# Design review: a minibinder against spermidine synthase

The target was spermidine synthase: MNKTMQAKIWNHAQWVKETDPKALRGMFDELLRKAGFNVLSCTEHHFSPQGYTALWLLSESHFAVHTFPEFGRTYIELSSCNLDFYLNFLSMTKEL

The starting binder was: SSSLEEFFDFLVEHYRRAAGPGVPDEDVEDQAVLFLVRAGFPDPIADLSDDEIVELLARGYYVSEEEARAFVRRNRDRLARYRERQRRAAAQ

In silico complex, binder last:
Amino acid sequence: MNKTMQAKIWNHAQWVKETDPKALRGMFDELLRKAGFNVLSCTEHHFSPQGYTALWLLSESHFAVHTFPEFGRTYIELSSCNLDFYLNFLSMTKEL
Amino acid sequence: SSSLEEFFDFLVEHYRRAAGPGVPDEDVEDQAVLFLVRAGFPDPIADLSDDEIVELLARGYYVSEEEARAFVRRNRDRLARYRERQRRAAAQ
């Protein structure tokens, strides 16, 4: 019986209230690490006049944020083949 | 070149690296388009008209309405497939 990545990817998306790029980058760098993810890289893109995207490449996983300062909210998205790390992360983001 | 197309290319590069070599390029491109349109709203895009998606893209990425409309037009088949998939999932 195989419960691993045989077409099994857990996906989560939610809105958070924080929109400051430095706060988001610092917070999610820490939360991803605490959840158990191995961060391979993080690539950032700043929009003019405002707006920010950050994309984390994780071992067997993906995490992304995009800010909408004009709406006062930020979209976040996690896709992962590792259920334990995924559930750890979700437990940390419940109150965001 | 438009800033939406430049950002689309940026997203495709990320999703390509995340997906690995066995995933078709079309699936990687689908994820990039879906990221762009999902980021503007909490609900499935199945409930949004093309005009509403154009407005969200223009406002959210600071591009002209003309540029956003060209992007939506270019991706119409992709968006239709995603809307249908969302409708099927909601019917479960």

All structures and outcomes here are computational predictions, and none has been tested experimentally.

## 1. Ala39Pro

Ala39Pro scored below the starting design, which remained the template. In the binder's second helix, Ala39 had rested against target His66, Phe68 and Tyr75, whereas the proline candidate could not be placed reliably. Proline lacks a backbone amide hydrogen and probably distorted the helix at this aromatic patch.

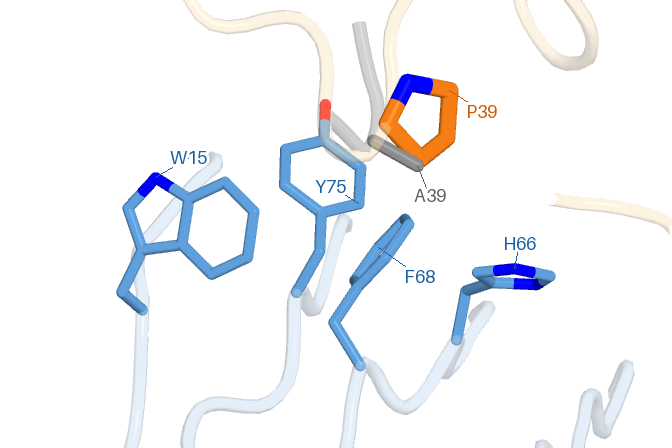
Ala39Pro is shown with the old side chain in gray, the new one in orange, and target Trp15, His66, Phe68 and Tyr75 in blue. Each close-up shows one of several predicted models, with close polar atoms joined by dashes; the text goes by what most predictions agree on, which may be fewer bonds.

## 2. Phe35Leu/Arg59Gln

Phe35Leu/Arg59Gln was predicted to be deleterious and was dropped. Binder Phe35, in helix 2, had contacted target Thr53, Ala64, His66 and Glu77, while Arg59, in helix 3, had met target Phe71. No dependable complex emerged. Leucine may have underfilled the ring's space, but the two effects could not be separated.

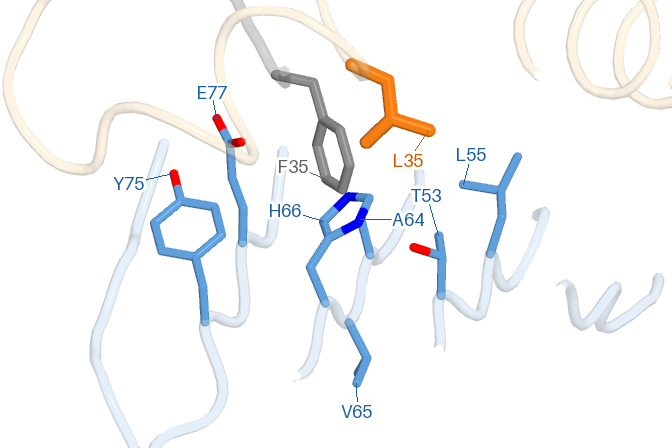
Phe35Leu is shown near target Thr53, Ala64, His66 and Glu77.

## 3. Arg38Asn/Tyr62Val

Arg38Asn/Tyr62Val was predicted to be neutral, so the template stayed. In helix 2, Asn38 lay against target Tyr75, to which arginine had hydrogen-bonded. Binder loop residue Val62 still touched target Pro49 but lacked tyrosine's hydrogen bonds to target Gln50 and Glu70. Elsewhere, binder Tyr61 reached target Phe68, while binder Phe7, His14 and Arg59 lost contacts. The hydrogen bonds appeared dispensable, although opposing effects could have cancelled.

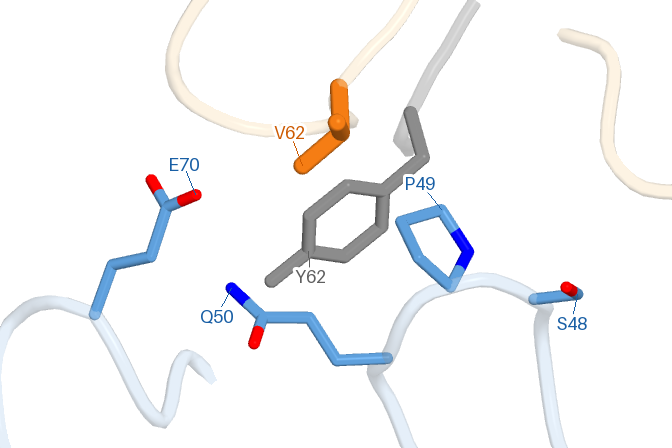
Tyr62Val is shown beside target Ser48, Pro49, Gln50 and Glu70.

## 4. Ala39Met/Tyr62Phe

With Ala39Met/Tyr62Phe the modelled interaction got weaker, and the pair was set aside. The binder's position became uncertain. Phenylalanine lacked the hydroxyl available to target Gln50 and Glu70, and methionine added bulk beside target His66, Phe68 and Tyr75. Since candidate 3 had tolerated losing the tyrosine, crowding at binder position 39 seemed the likelier cause, though unproven.

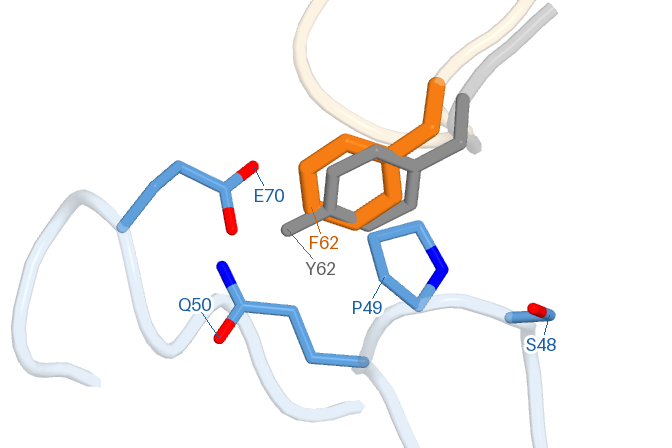
Tyr62Phe is overlaid on the template's pose beside target Ser48, Pro49, Gln50 and Glu70.

## 5. Phe7Arg/Ala39Gly

Phe7Arg/Ala39Gly gave a predicted loss and was not kept. Phe7, in the binder's first helix, had nestled against target His45, Phe47 and Thr53, but the candidate had no reliable placement. Arginine may have introduced a poorly solvated charge, or glycine may have loosened helix 2.

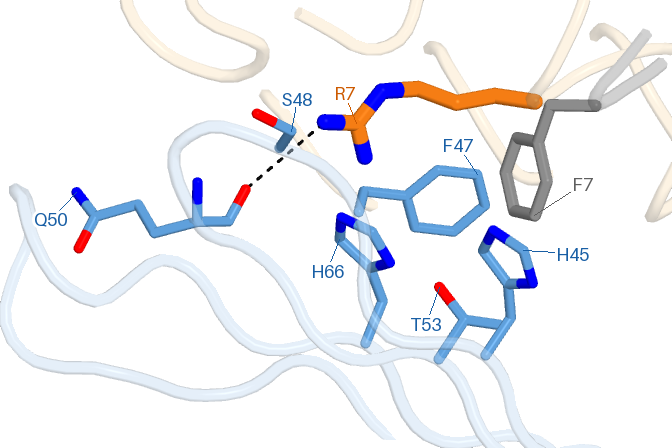
Phe7Arg is shown near target His45, Phe47, Thr53 and His66.

## 6. Phe7Met

Phe7Met was predicted to strengthen binding and became the new template. Methionine retained target Phe47 and Thr53 and exchanged His45 for His66. The backbone of binder Ala39 gained a hydrogen bond to target Trp15, binder Tyr61 shifted from target Phe47 to Phe68, and binder His14 left target Leu57. A flexible, nonpolar side chain may have let the helices settle differently.

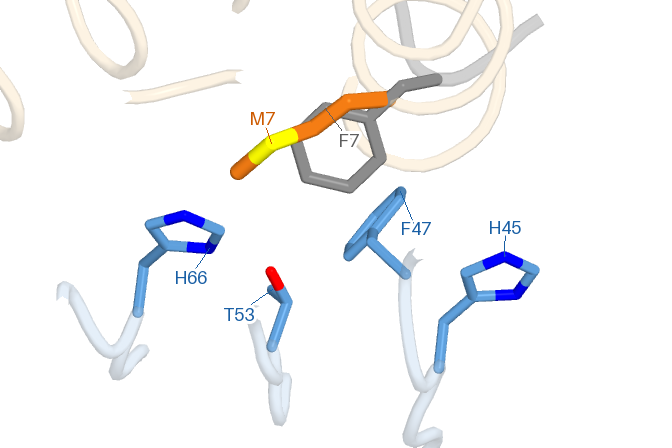
Phe7Met is shown with target His45, Phe47, Thr53 and His66.

## 7. Phe35Leu/Tyr62Gly

Phe35Leu/Tyr62Gly scored far below the Met7 template and was discarded. Binder Phe35 had lain against target Ala64, His66, Tyr75 and Glu77, and binder Tyr62 against target Pro49, Gln50 and Glu70. No convincing arrangement survived the removal of both rings, perhaps because separate patches lost their packing at once.

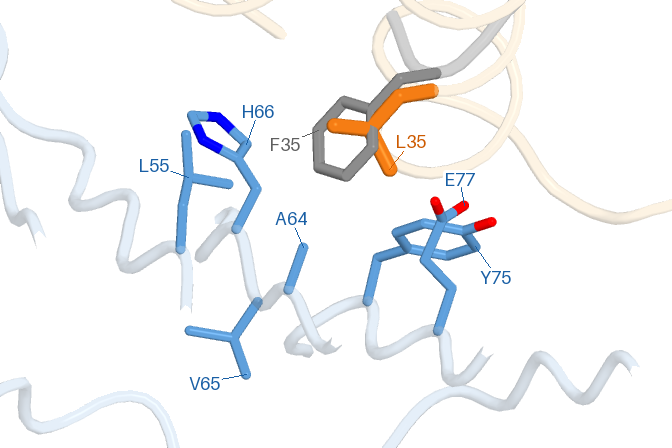
Phe35Leu is overlaid on the template's pose near target Ala64, His66, Tyr75 and Glu77.

## 8. Ala39Pro/Tyr62Gly

Ala39Pro/Tyr62Gly brought a large predicted loss, leaving the template unchanged. Binder Ala39 had touched target Phe68 and Tyr75 and bonded through its backbone to target Trp15. The new contacts could not be assigned. Proline had already been deleterious alone, and glycine may have added to the damage by removing the side chain that met target Pro49 and Gln50.

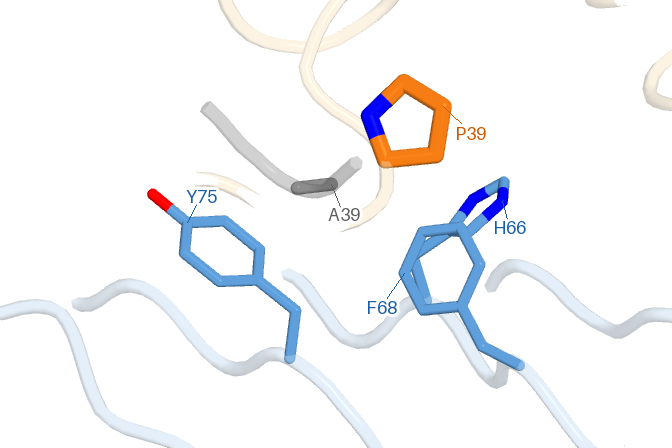
Ala39Pro is shown beside target His66, Phe68 and Tyr75.

## 9. Arg17Ala

Arg17Ala was predicted to weaken binding greatly and was rejected. In the template, this helix 1 arginine hydrogen-bonded to target Ser41 and lay along Leu57. With alanine, the complex was poorly defined. A methyl group was presumably too short to replace either arginine's aliphatic stem or its polar tip.

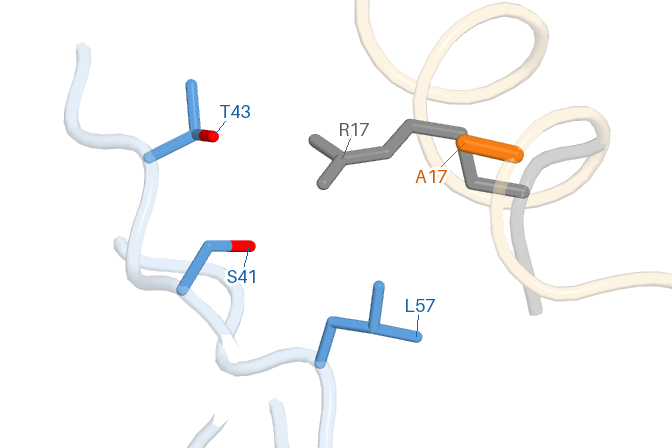
Arg17Ala is shown with target Ser41, Thr43 and Leu57.

## 10. Pro44Gly

Pro44Gly scored above the template and was carried forward alongside Met7. Neither residue at this binder loop position touched the target consistently, and the only contact change was the loss of the hydrogen bond between binder Ala39 and target Trp15. The contacts did not explain the gain, although glycine may have relieved loop strain.

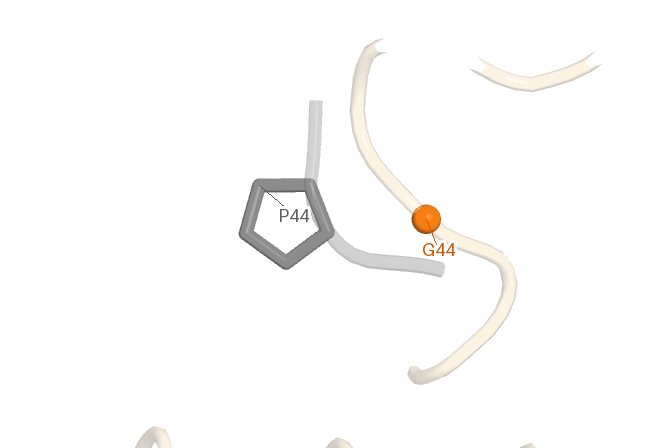
Pro44Gly is shown with no target residue close enough to be drawn.

## 11. Phe10Ser

Phe10Ser made the modelled interaction much weaker and was not adopted. From helix 1, Phe10 had covered target strand residues Thr43, Glu44, His45, Thr53 and Leu55. The serine candidate could not be positioned with confidence, suggesting that a small polar group could not stand in for the ring's broad nonpolar face.

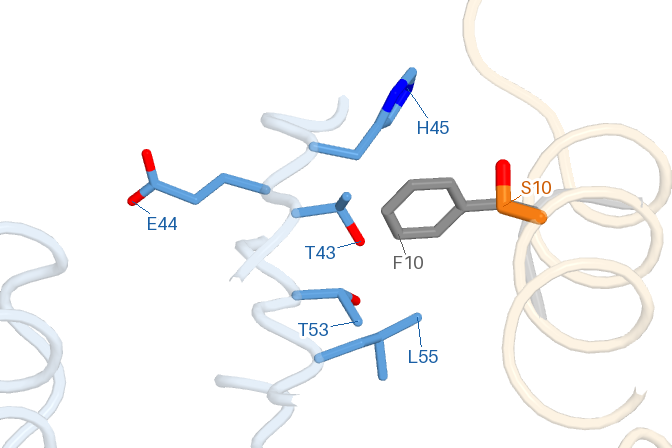
Phe10Ser is overlaid on the template's pose with target Thr43, Glu44, His45, Thr53 and Leu55.

## 12. Ser2Gln

Ser2Gln scored about level with the template and was not retained. Near the binder's N-terminus, serine and glutamine both touched target Phe47, so the longer polar side chain apparently added little.

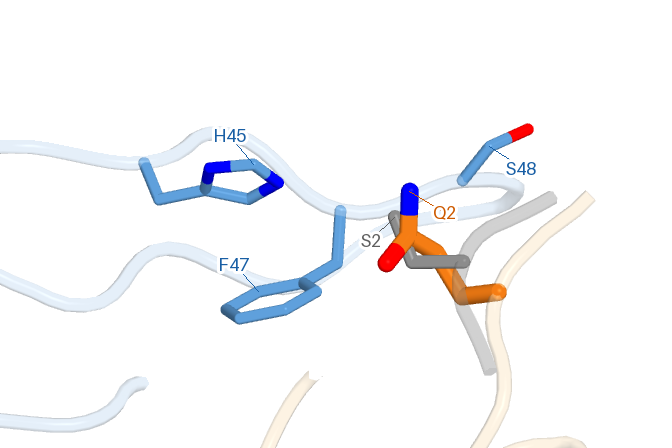
Ser2Gln is shown near target His45, Phe47 and Ser48.

## 13. Arg17His/Phe35Asn

Arg17His/Phe35Asn was predicted to be strongly deleterious and was dropped. In this template, binder Arg17 only grazed target Thr43 and Leu57, whereas binder Phe35 sat against target Ala64, His66, Tyr75 and Glu77. The candidate yielded no trustworthy complex. Losing the ring was a plausible cause, but histidine's shorter reach could also have mattered.

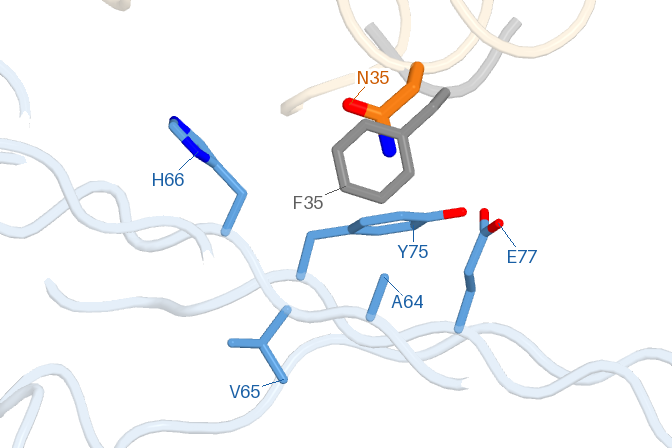
Phe35Asn is overlaid on the template's pose near target Ala64, His66, Tyr75 and Glu77.

## 14. Phe35Asn

Phe35Asn alone scored far below the template, which stayed in place. The binder again lacked a reliable position, so this substitution sufficed for a large loss without Arg17His. Small, polar asparagine probably could not reproduce the ring's packing over target Ala64 and its neighbours.

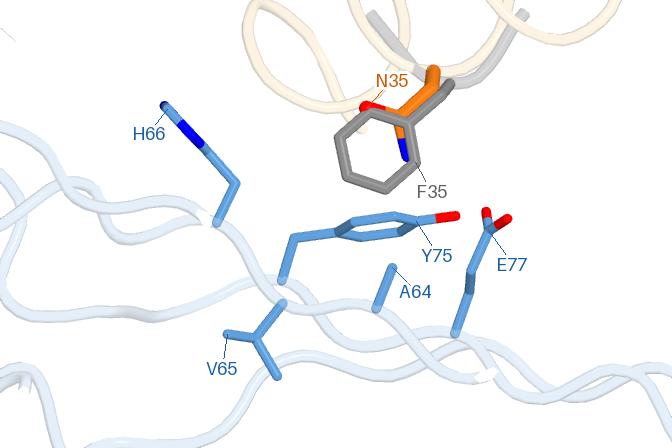
Phe35Asn is superimposed on the template's pose with target Ala64, Val65, His66, Tyr75 and Glu77.

## 15. Glu6Ile/Leu34Asp

Glu6Ile/Leu34Asp was predicted to be beneficial, and both substitutions entered the template. In helix 1, Glu6 had only brushed target His45, while isoleucine settled against both His45 and Phe47. Position 34, in helix 2, made no consistent target contact before or after. The added nonpolar packing offered one explanation, but neither substitution was tested alone.

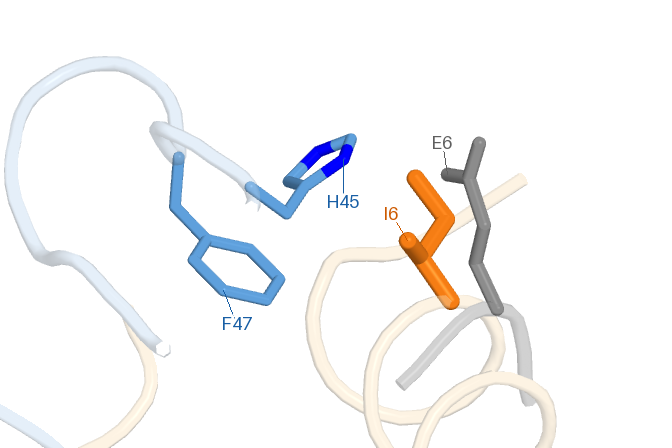
Glu6Ile is shown beside target His45 and Phe47.

## 16. Ile6Glu/Met7Phe

Ile6Glu/Met7Phe produced a predicted gain and became the template, restoring two starting residues while keeping Asp34 and Gly44. Binder Glu6 again only skimmed target His45, and binder Phe7 met target His45, Phe47 and Thr53, where methionine had met Phe47 and His66.

Binder Tyr15 and Phe35 gained contact with target Leu55, and Phe35 took over target Thr53 from binder Phe10. Hydrogen bonds from binder His14 to target His62 and from binder Tyr15 to target Glu77 disappeared. Better packing may have outweighed those losses. Because methionine had been favored in candidate 6, the preference at position 7 seemed to depend on the surrounding sequence.

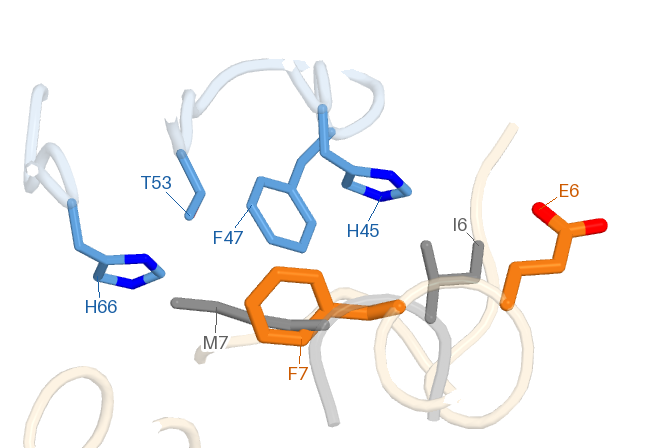
Ile6Glu/Met7Phe is shown with target His45, Phe47, Thr53 and His66.

## 17. Phe10Tyr/Tyr61Pro

Phe10Tyr/Tyr61Pro was predicted to weaken binding sharply and was discarded. Binder Phe10 had covered target Thr43, Glu44, His45 and Leu55, and Tyr61, in helix 3, had met target Phe47 and His66. The candidate's placement was unresolved. Burying a new hydroxyl may have been costly, and proline removed an aromatic ring and may have disrupted its helix.

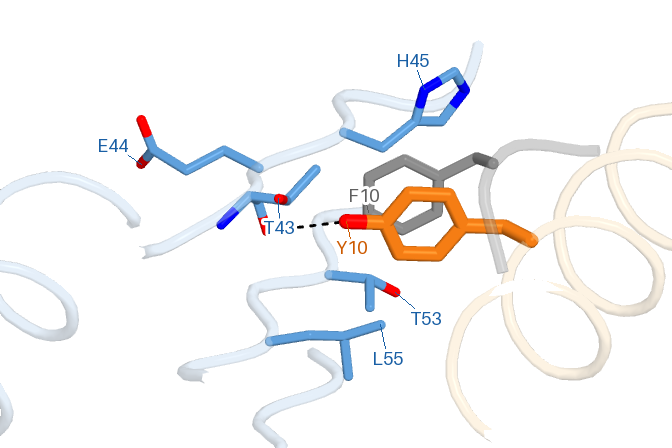
Phe10Tyr is shown with target Thr43, Glu44, His45, Thr53 and Leu55.

## Final design and target preferences

The best design overall was candidate 16: SSSLEEFFDFLVEHYRRAAGPGVPDEDVEDQAVDFLVRAGFPDGIADLSDDEIVELLARGYYVSEEEARAFVRRNRDRLARYRERQRRAAAQ

It scored far above the start, yet differed only by Leu34Asp/Pro44Gly. Neither residue contacted the target steadily, so the benefit was probably indirect. In the confidently modelled complex, binder Pro42 lay against target Trp15, Phe68 and Tyr75, and binder Arg38 formed a salt bridge with target Glu77.

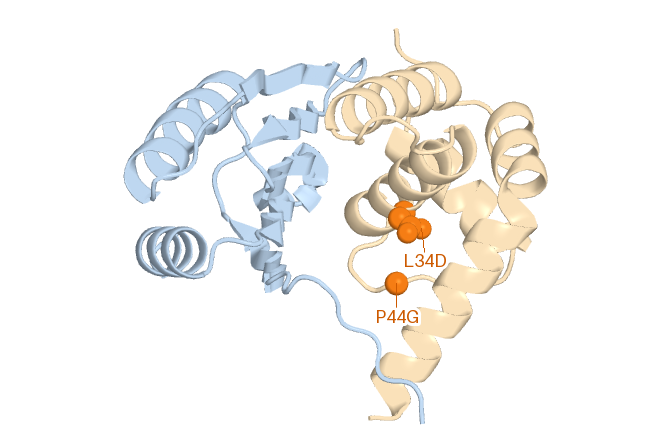
The final complex is shown with the target in pale blue, the binder in pale orange and the Leu34Asp/Pro44Gly substitutions as orange spheres.

The predictions favored broad, largely aromatic packing across the target's strands. Binder Phe10, over target Thr43, His45 and Leu55, and binder Phe35, over target Thr53, Leu55 and Ala64, were the clearest anchors. Binder Leu11, His14 and Tyr15 also gathered around target Leu55. Position 7 suited phenylalanine or methionine against target Phe47, which binder Tyr61 and Tyr62 also met, although valine was tolerated at 62 in one pairing.

The predictions also favored keeping arginine at binder position 17, despite its variable contacts, along with alanine at 39 and the Asp34/Gly44 combination. They argued against small polar residues at 10 or 35, alanine at 17 and proline at 39. On the weaker evidence of paired substitutions, they also disfavored arginine at 7, leucine at 35, proline at 61 and glycine at 62.